# Designing a minibinder against FliL

The target is the flagellar protein FliL from Burkholderiales.

Target sequence: MATSKEETAPPVKSKRKILIIGSLALALAGVGGGGYFFMKGKSAPAHEEVNAEAPIFFPLEPFTVNLQPGGRNRFLHVAVTLKMADAASQAQMTQYLPEVRSRVLSTLSNREAESLATPEDKTRLSGEIMQSLGQPFGPNTPQQKIASVMFTTFMLQ

Starting binder: SEEEKKAFQREFYAKFFEYAENAEQGKPVKKQAKALLKALKKFPEYMGPNYKNFKSNFEEALQ

Here is the predicted structure of the unmutated complex.
């Protein structure tokens, strides 16, 4: 009978953390019992419709900025990536890259470390970056449109 | 060709999105960064002026 297999098959030296993580990943990937395997088709991921504008990502070179004195941390080191809404907005970011960096730097600088501690704080910061970069770069330039801001590195040092 | 450039960009951006989501969540990304950096260097002209920005992002993740 296969009952002895269940009692003895897994050695106890394995980490239970791996099994818990694996179960969570299967639950997230297996919506409706379908496997991640079926969703990896080249034609269309199940969560995503590709009939909209294709995503365009615009990473910025990393920033290191001073924080306000008096906190536990002295510096913020961050890598910001912009998700562009369209190719015209990407072209604007490319053409005005020095202004883009200046606006982001100003937004990131001189903050309290405590104001950057939570995911909600990072979401607020990303919104402020989007607002600053959403303003036209000049009087006769089109308004650029940013779909989102992502932090691919975010370290208080 | 232009068609090859566009096909490369679509795949590169899709994989970059997966990488960026993982990086933002604090998940390990070094293997993804290495793969993207290798692809970027193989066709450096396909990302145009953004080549340096992408390269810097992946190098940051590999430190």
């Amino acid at each position: 009978m296969a009952t002895s297999k269940e009692e003895t098959a897994p050695p106890v030296k394995s980490k239970r953390k791996i099994l818990i993580i694996g179960s969570l990943a299967l639950a997230l990937a297996g919506v409706g019992g379908g496997g991640y395997f079926f969703m990896k088709g080249k034609s269309a991921p199940a969560h995503e419709e590709v009939n909209a504008e294709a995503p365009i990502f615009f990473p910025l070179e990393p920033f290191t900025v001073n924080l306000q004195p008096g906190g536990r941390n002295r510096f913020l080191h961050v890598a910001v990536t912009l998700k562009m809404a369209d190719a015209a907005s990407q072209a604007q970011m490319t053409q005005y890259l020095p202004e883009v960096r200046s606006r982001v730097l100003s937004t990131l600088s001189n903050r309290e470390a405590e104001s950057l501690a939570t995911p909600e704080d990072k979401t607020r910061l990303s919104g402020e970056i989007m607002q600053s970069l959403g303003q036209p770069f000049g009087p006769n330039t089109p308004q650029q449109k940013i779909a989102s801001v992502m932090f691919t590195t975010f370290m208080l040092q | 060709s232009e068609e090859e450039k566009k096909a490369f960009q679509r795949e590169f951006y899709a994989k970059f999105f997966e990488y960026a989501e993982n990086a933002e969540q604090g998940k390990p990304v070094k293997k993804q960064a290495k793969a993207l950096l290798k692809a970027l260097k193989k066709f450096p002209e396909y990302m145009g002026p953004n080549y340096k920005n992408f390269k810097s992002n992946f190098e940051e993740a590999l430190q």

Every structure and every change in binding described here is a computed prediction, not a measurement.

## N50L

The binder's Asn50, in helix 3, rests against the target's Phe58. Does N50L send predicted binding up, down, or leave it flat?

Down, by a lot. The model no longer finds a convincing way to dock the binder. Leucine is normally a good partner for an aromatic ring, and without a reliable structure the cause stays unclear.

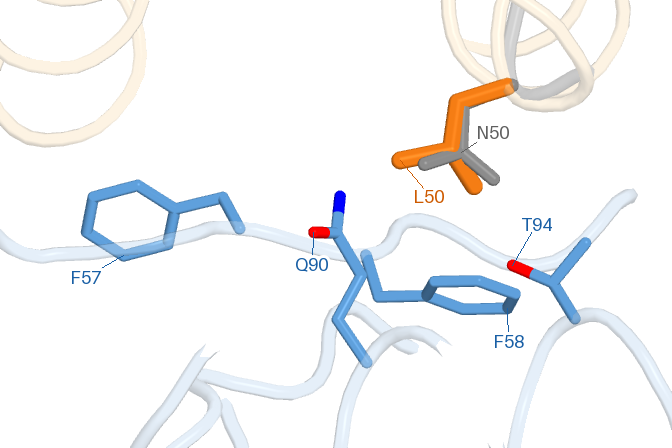
N50L overlaid on the earlier pose near the target's Phe58, with the old side chain gray, the new one orange and target residues blue. Each close-up shows one of several predicted models, with close polar atoms joined by dashes; the discussion ignores those that don't recur across predictions.

## E60R

The binder's Glu60, also in helix 3, touches the target's Pro62 and His77 and hydrogen-bonds to the histidine. Which way does E60R shift predicted affinity?

Sharply downward, again with no trustworthy docking. Arginine reverses the charge and cannot accept a hydrogen bond as glutamate does, so it probably suits His77 poorly.

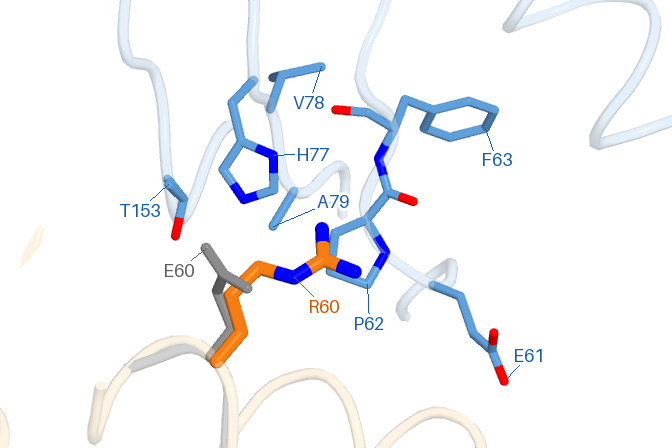
E60R overlaid on the earlier pose beside the target's Pro62 and His77.

## F17A

The binder's Phe17, in helix 1, lies against the target's Phe57 and Met150. Is F17A expected to outperform the starting design?

Yes, it plainly does better in the prediction. Ala17 still touches Phe57 but no longer reaches Met150. Perhaps the bulky ring crowded the target's strands, and a methyl group lets the helix settle. F17A is carried forward as the best design so far.

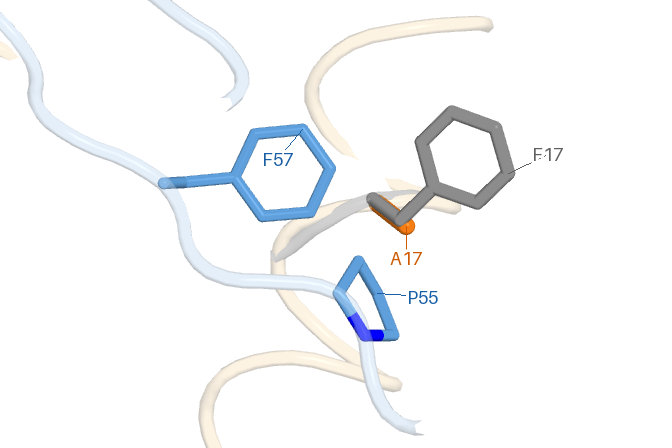
F17A, with the old binder overlaid on the new pose, near the target's Pro55 and Phe57.

## F8Y and A20V

In the binder's helix 1, Phe8 touches the target's Leu24 and Ala20 touches its Met150. With F8Y and A20V, is modelled binding up, down, or flat?

Far down. Val20 reaches both Met150 and the target's Thr152, but Tyr8 has no lasting contact, and the binder moves, taking its Tyr13 off the target's Pro55. Branched valine may be too bulky here, though either mutation could be responsible.

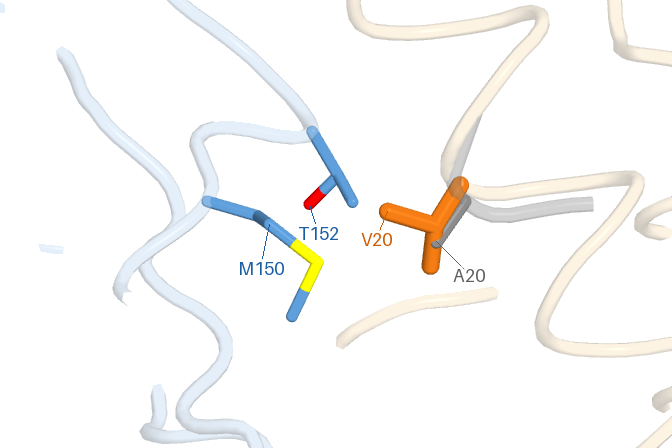
A20V beside the target's Met150 and Thr152.

## P49K

The binder's Pro49, in the loop before helix 3, leans on the target's Thr94. In which direction does P49K move predicted affinity?

Neither; it stays about the same. The binder shifts, yet Lys49 still touches Thr94, suggesting that this contact does not need proline's ring. Pro49 stays in the design.

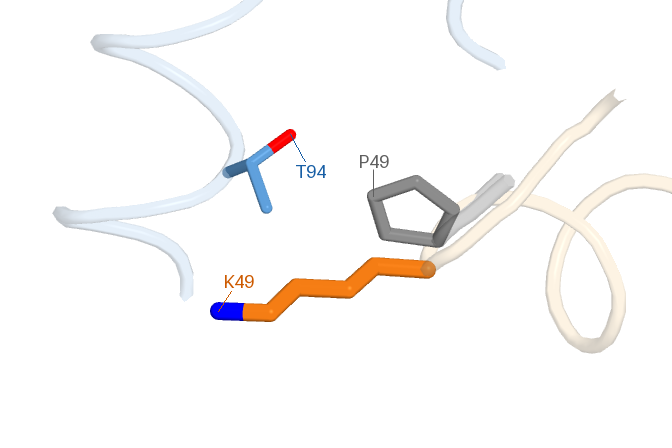
P49K next to the target's Thr94.

## R10M and F43M

The binder's Arg10, in helix 1, has no stable partner on the target, while its loop residue Phe43 lies against the target's Ile20, Ile21, Ser23 and Leu24. Should R10M with F43M beat the best design so far?

No, the mutant is predicted to bind much more weakly. Neither methionine holds on to the target, and as the binder moves, its Tyr13 loses a hydrogen bond to the target's Gln90. Flexible methionine may be a poor substitute for a flat ring, but R10M could also contribute.

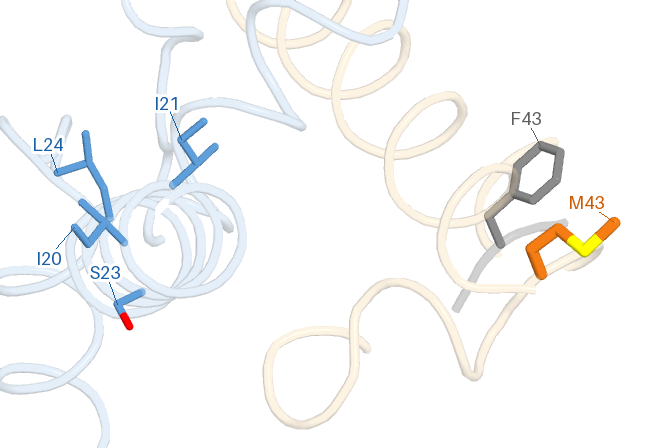
F43M with the target's Ile20, Ile21, Ser23 and Leu24.

## F8K and N57S

The binder's Phe8 contacts the target's Leu24, and its Asn57, in helix 3, touches the target's Pro59 and hydrogen-bonds to Thr152. Up, down, or flat: where does computed binding go after F8K and N57S?

Plainly down. Lys8 loses its hold on Leu24, while Ser57 only grazes Pro59 and drops the hydrogen bond. In the shifted complex, the binder's Glu24 gains contact with the target's Phe151, but its Phe43 leaves the target's Ile20. Serine may be too short, or lysine too polar for a leucine partner.

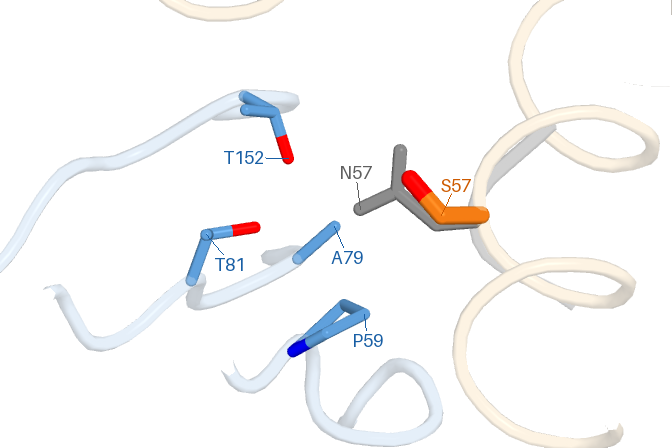
N57S near the target's Pro59 and Thr152.

## E60R

With Ala17 in place, the binder's Glu60 touches the target's Pro62, His77 and Thr153, still hydrogen-bonding to His77. Which way does E60R move predicted affinity in this setting?

Steeply downward, with no credible docked structure. The same result in two backgrounds strengthens the inference that this site prefers an acid to a long, positive side chain.

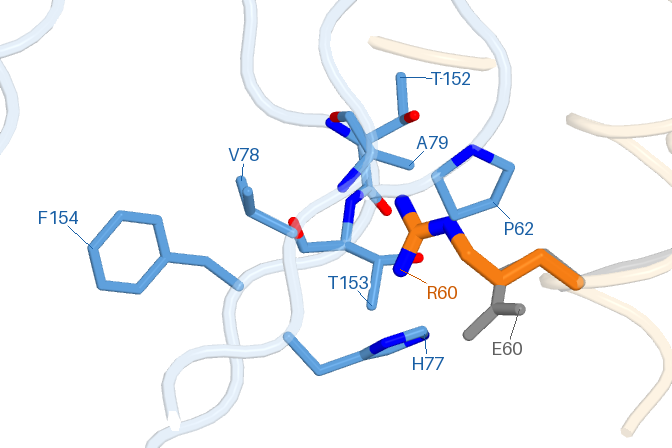
E60R overlaid on the earlier pose near the target's Pro62, His77 and Thr153.

## A17T and K31P

The binder's Ala17 sits against the target's Phe57, and its Lys31, in helix 2, just brushes the target's Val31. Is the mutant with A17T and K31P expected to outdo the best design so far?

No, its predicted binding is far weaker. Both new residues keep those contacts, but the binder shifts. Its Ser56 gains a hydrogen bond to the target's Glu61, while its Tyr13 loses the bond to Gln90, and its Phe43 and Pro49 leave the target's Ile20 and Thr94. Proline may distort helix 2, or branched threonine may crowd Phe57.

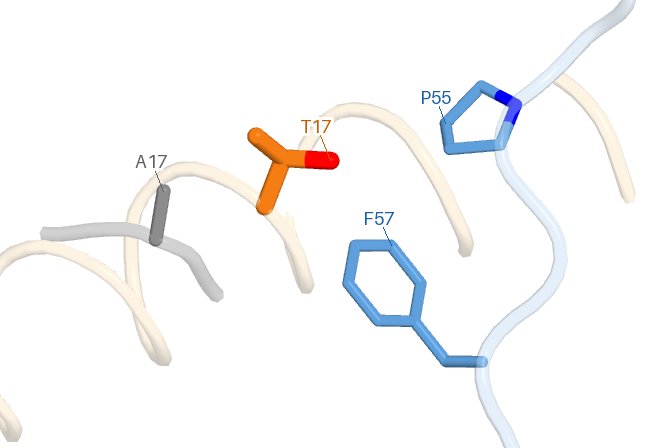
A17T beside the target's Pro55 and Phe57.

## Y13F and E60Q

The binder's Tyr13, in helix 1, lies along the target's Pro55, Ile56 and Phe57 and hydrogen-bonds to Gln90. The binder's Glu60 bonds to the target's His77 and touches Pro62 and Thr153. After Y13F and E60Q, is predicted binding up, down, or flat?

Far down. Phe13 keeps only Phe57, and Gln60 keeps Pro62 and Thr153 but loses His77. The binder slides, bringing its Asn53 and Asn57 to the target's Leu60 while giving up contacts with the target's Leu24 and Pro59. Losing the hydroxyl, the negative charge or both probably explains the drop.

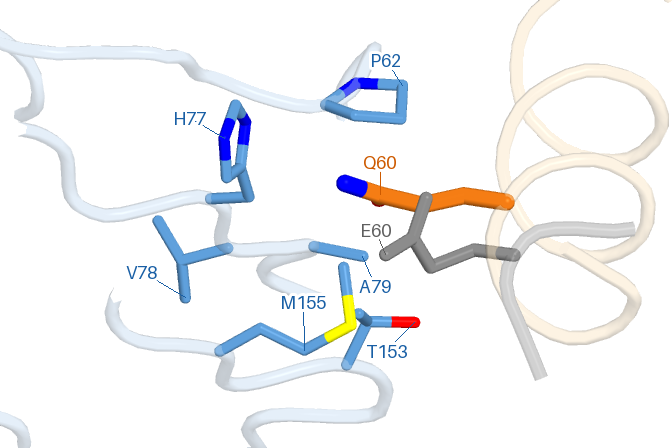
E60Q near the target's Pro62, His77 and Thr153.

## A7G and E60K

The binder's Ala7, in helix 1, makes no consistent target contact, whereas its Glu60 is bonded to the target's His77, beside Pro62 and Thr153. Which way should A7G and E60K push affinity?

Strongly downward, the model says. Gly7 also finds no partner, Lys60 merely skims Thr153, and the binder moves so that its Asn57 leaves the target's Pro59. Lysine fits the pattern of the other replacements for Glu60, although glycine may also loosen helix 1.

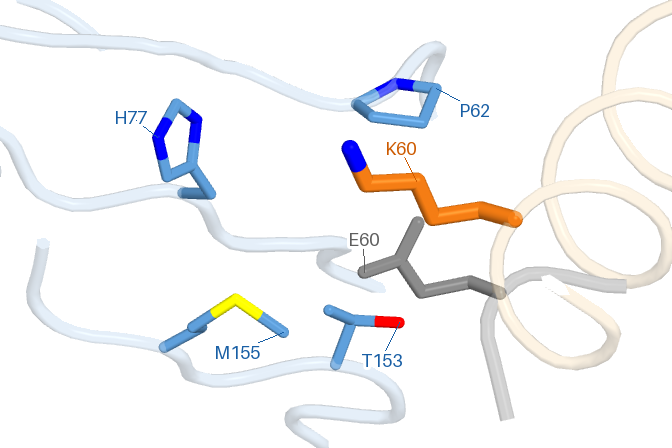
E60K near the target's Pro62, His77 and Thr153.

## N50L and A61V

In the binder's helix 3, Asn50 touches the target's Phe58, and Ala61 has no regular target contact. Are N50L and A61V together predicted to outperform the best design so far?

Yes, plainly, and both are carried forward. Leu50 sits against Phe58, while Val61 still has no partner. The binder resettles: its Tyr13 gains a hydrogen bond to the backbone of the target's Phe57, and its Lys52 forms a salt bridge with the target's Glu61. In exchange, its Phe8 leaves the target's Leu24, and its Asn57 lets go of the target's Pro59 and Thr152.

N50L alone did badly in the starting design, so leucine's value seems to depend on Ala17, Val61 or both. Neither new mutation can take sole credit.

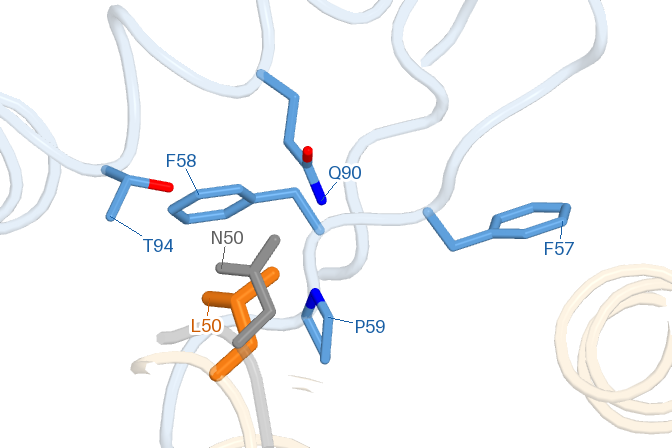
N50L near the target's Phe57, Phe58 and Pro59.

## F16L and F54L

The binder's Phe16, in helix 1, presses on the target's Phe57 and Thr81, and its Phe54, in helix 3, on the target's Pro59. Do F16L and F54L take modelled binding up, down, or leave it flat?

Far down, with no dependable docking. Leucine is hydrophobic but lacks a broad aromatic face, which one or both positions may need for the interface or the binder's own core.

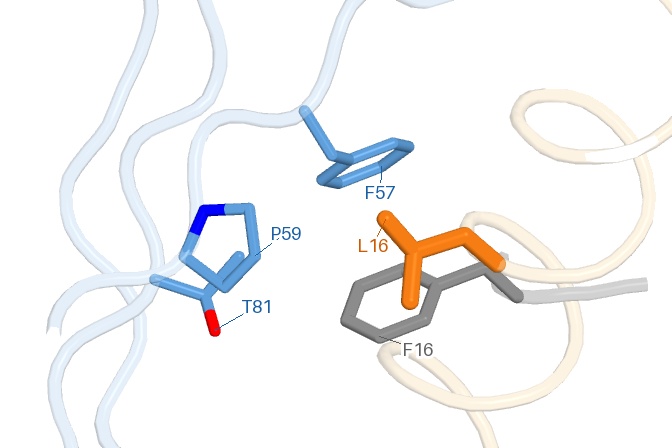
F16L near the target's Phe57, Pro59 and Thr81.

## A17S

The binder's Ala17 contacts the target's Phe57. In which direction does A17S shift predicted affinity?

Neither; it is roughly unchanged. Ser17 keeps that contact, and a shift lets the binder's Leu50 reach the target's Gln90. Small size seems to matter more than polarity at position 17. Ala17 is retained.

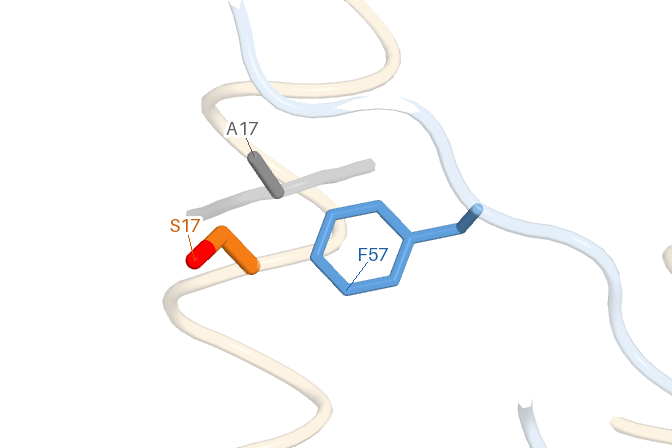
A17S against the target's Phe57.

## L50V

The binder's Leu50 lies against the target's Phe58. Is L50V expected to improve on the best design so far?

No, predicted binding is plainly weaker. Val50 still touches Phe58, but the binder repositions. Its Phe54 gains contact with the target's Phe57, while the Tyr13 backbone bond and the Lys52 salt bridge both disappear. In this background, leucine's longer reach probably holds the binder where those bonds can form.

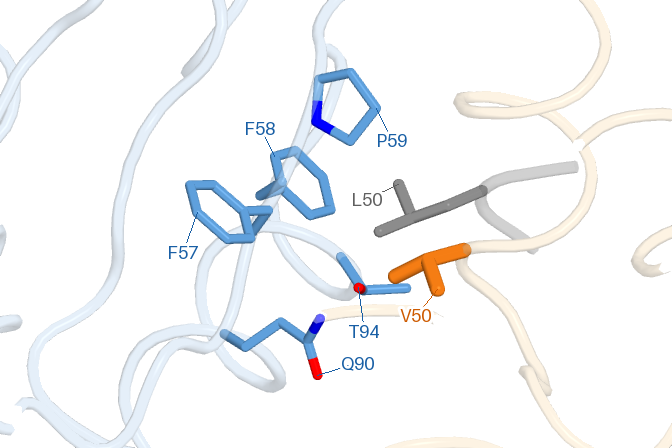
L50V near the target's Phe57, Phe58 and Pro59.

## F16I and K52Q

The binder's Phe16 touches the target's Phe57 and Thr81, and its Lys52, in helix 3, pairs with the target's Glu61. With F16I and K52Q, is computed binding up, down, or flat?

Far down, and the model cannot place the binder reliably. Isoleucine removes the ring and glutamine removes the salt bridge's positive charge, so either could be the cause.

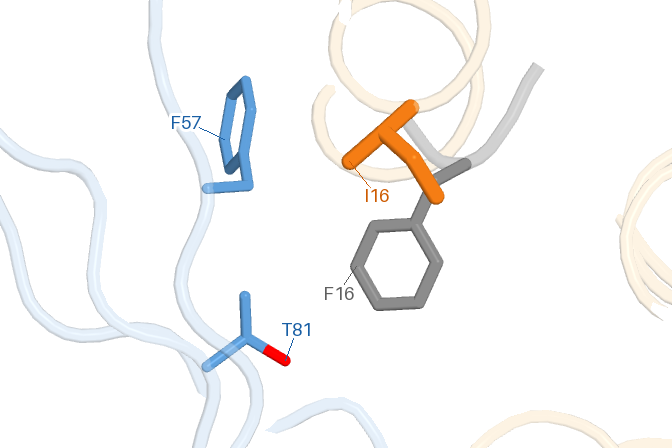
F16I beside the target's Phe57 and Thr81.

## What FliL wants from a binder

The best design carries F17A, N50L and A61V. It is predicted to bind far better than the starting design, with a confidently modelled interface.

Final binder: SEEEKKAFQREFYAKFAEYAENAEQGKPVKKQAKALLKALKKFPEYMGPLYKNFKSNFEEVLQ

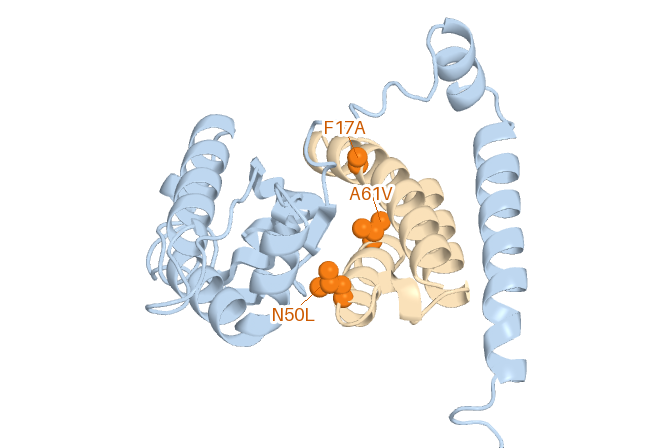
The final complex, with the target pale blue, the binder pale orange and the side chains that differ from the start as orange spheres.

On the binder's helix 1, the predictions favor aromatic Tyr13 and Phe16 around the target's Phe57, with Tyr13 also hydrogen-bonding to that residue's backbone and to Gln90. Both were only changed in paired mutations, so their individual importance is inferred. Position 17 does best small, as alanine or serine. Further along, the binder's Ala20, Ala23 and Glu24 cover the target's strand from Met150 to Thr152.

On helix 3, the predictions favor leucine over valine at position 50, against the target's Phe58, though leucine only helped alongside Ala17 and Val61. The binder's Asn53 and Phe54 meet the target's Pro59, its Asn57 bonds to the backbone of Leu60, and its positive Lys52 pairs with the target's Glu61. The binder's position 60 appears to need glutamate for the target's His77, while loop position 49 accepts proline or lysine.

The predictions argue against a positive charge at position 60 and a bulky ring at 17 and, less certainly, against trading the rings at 16 and 54 for aliphatic side chains.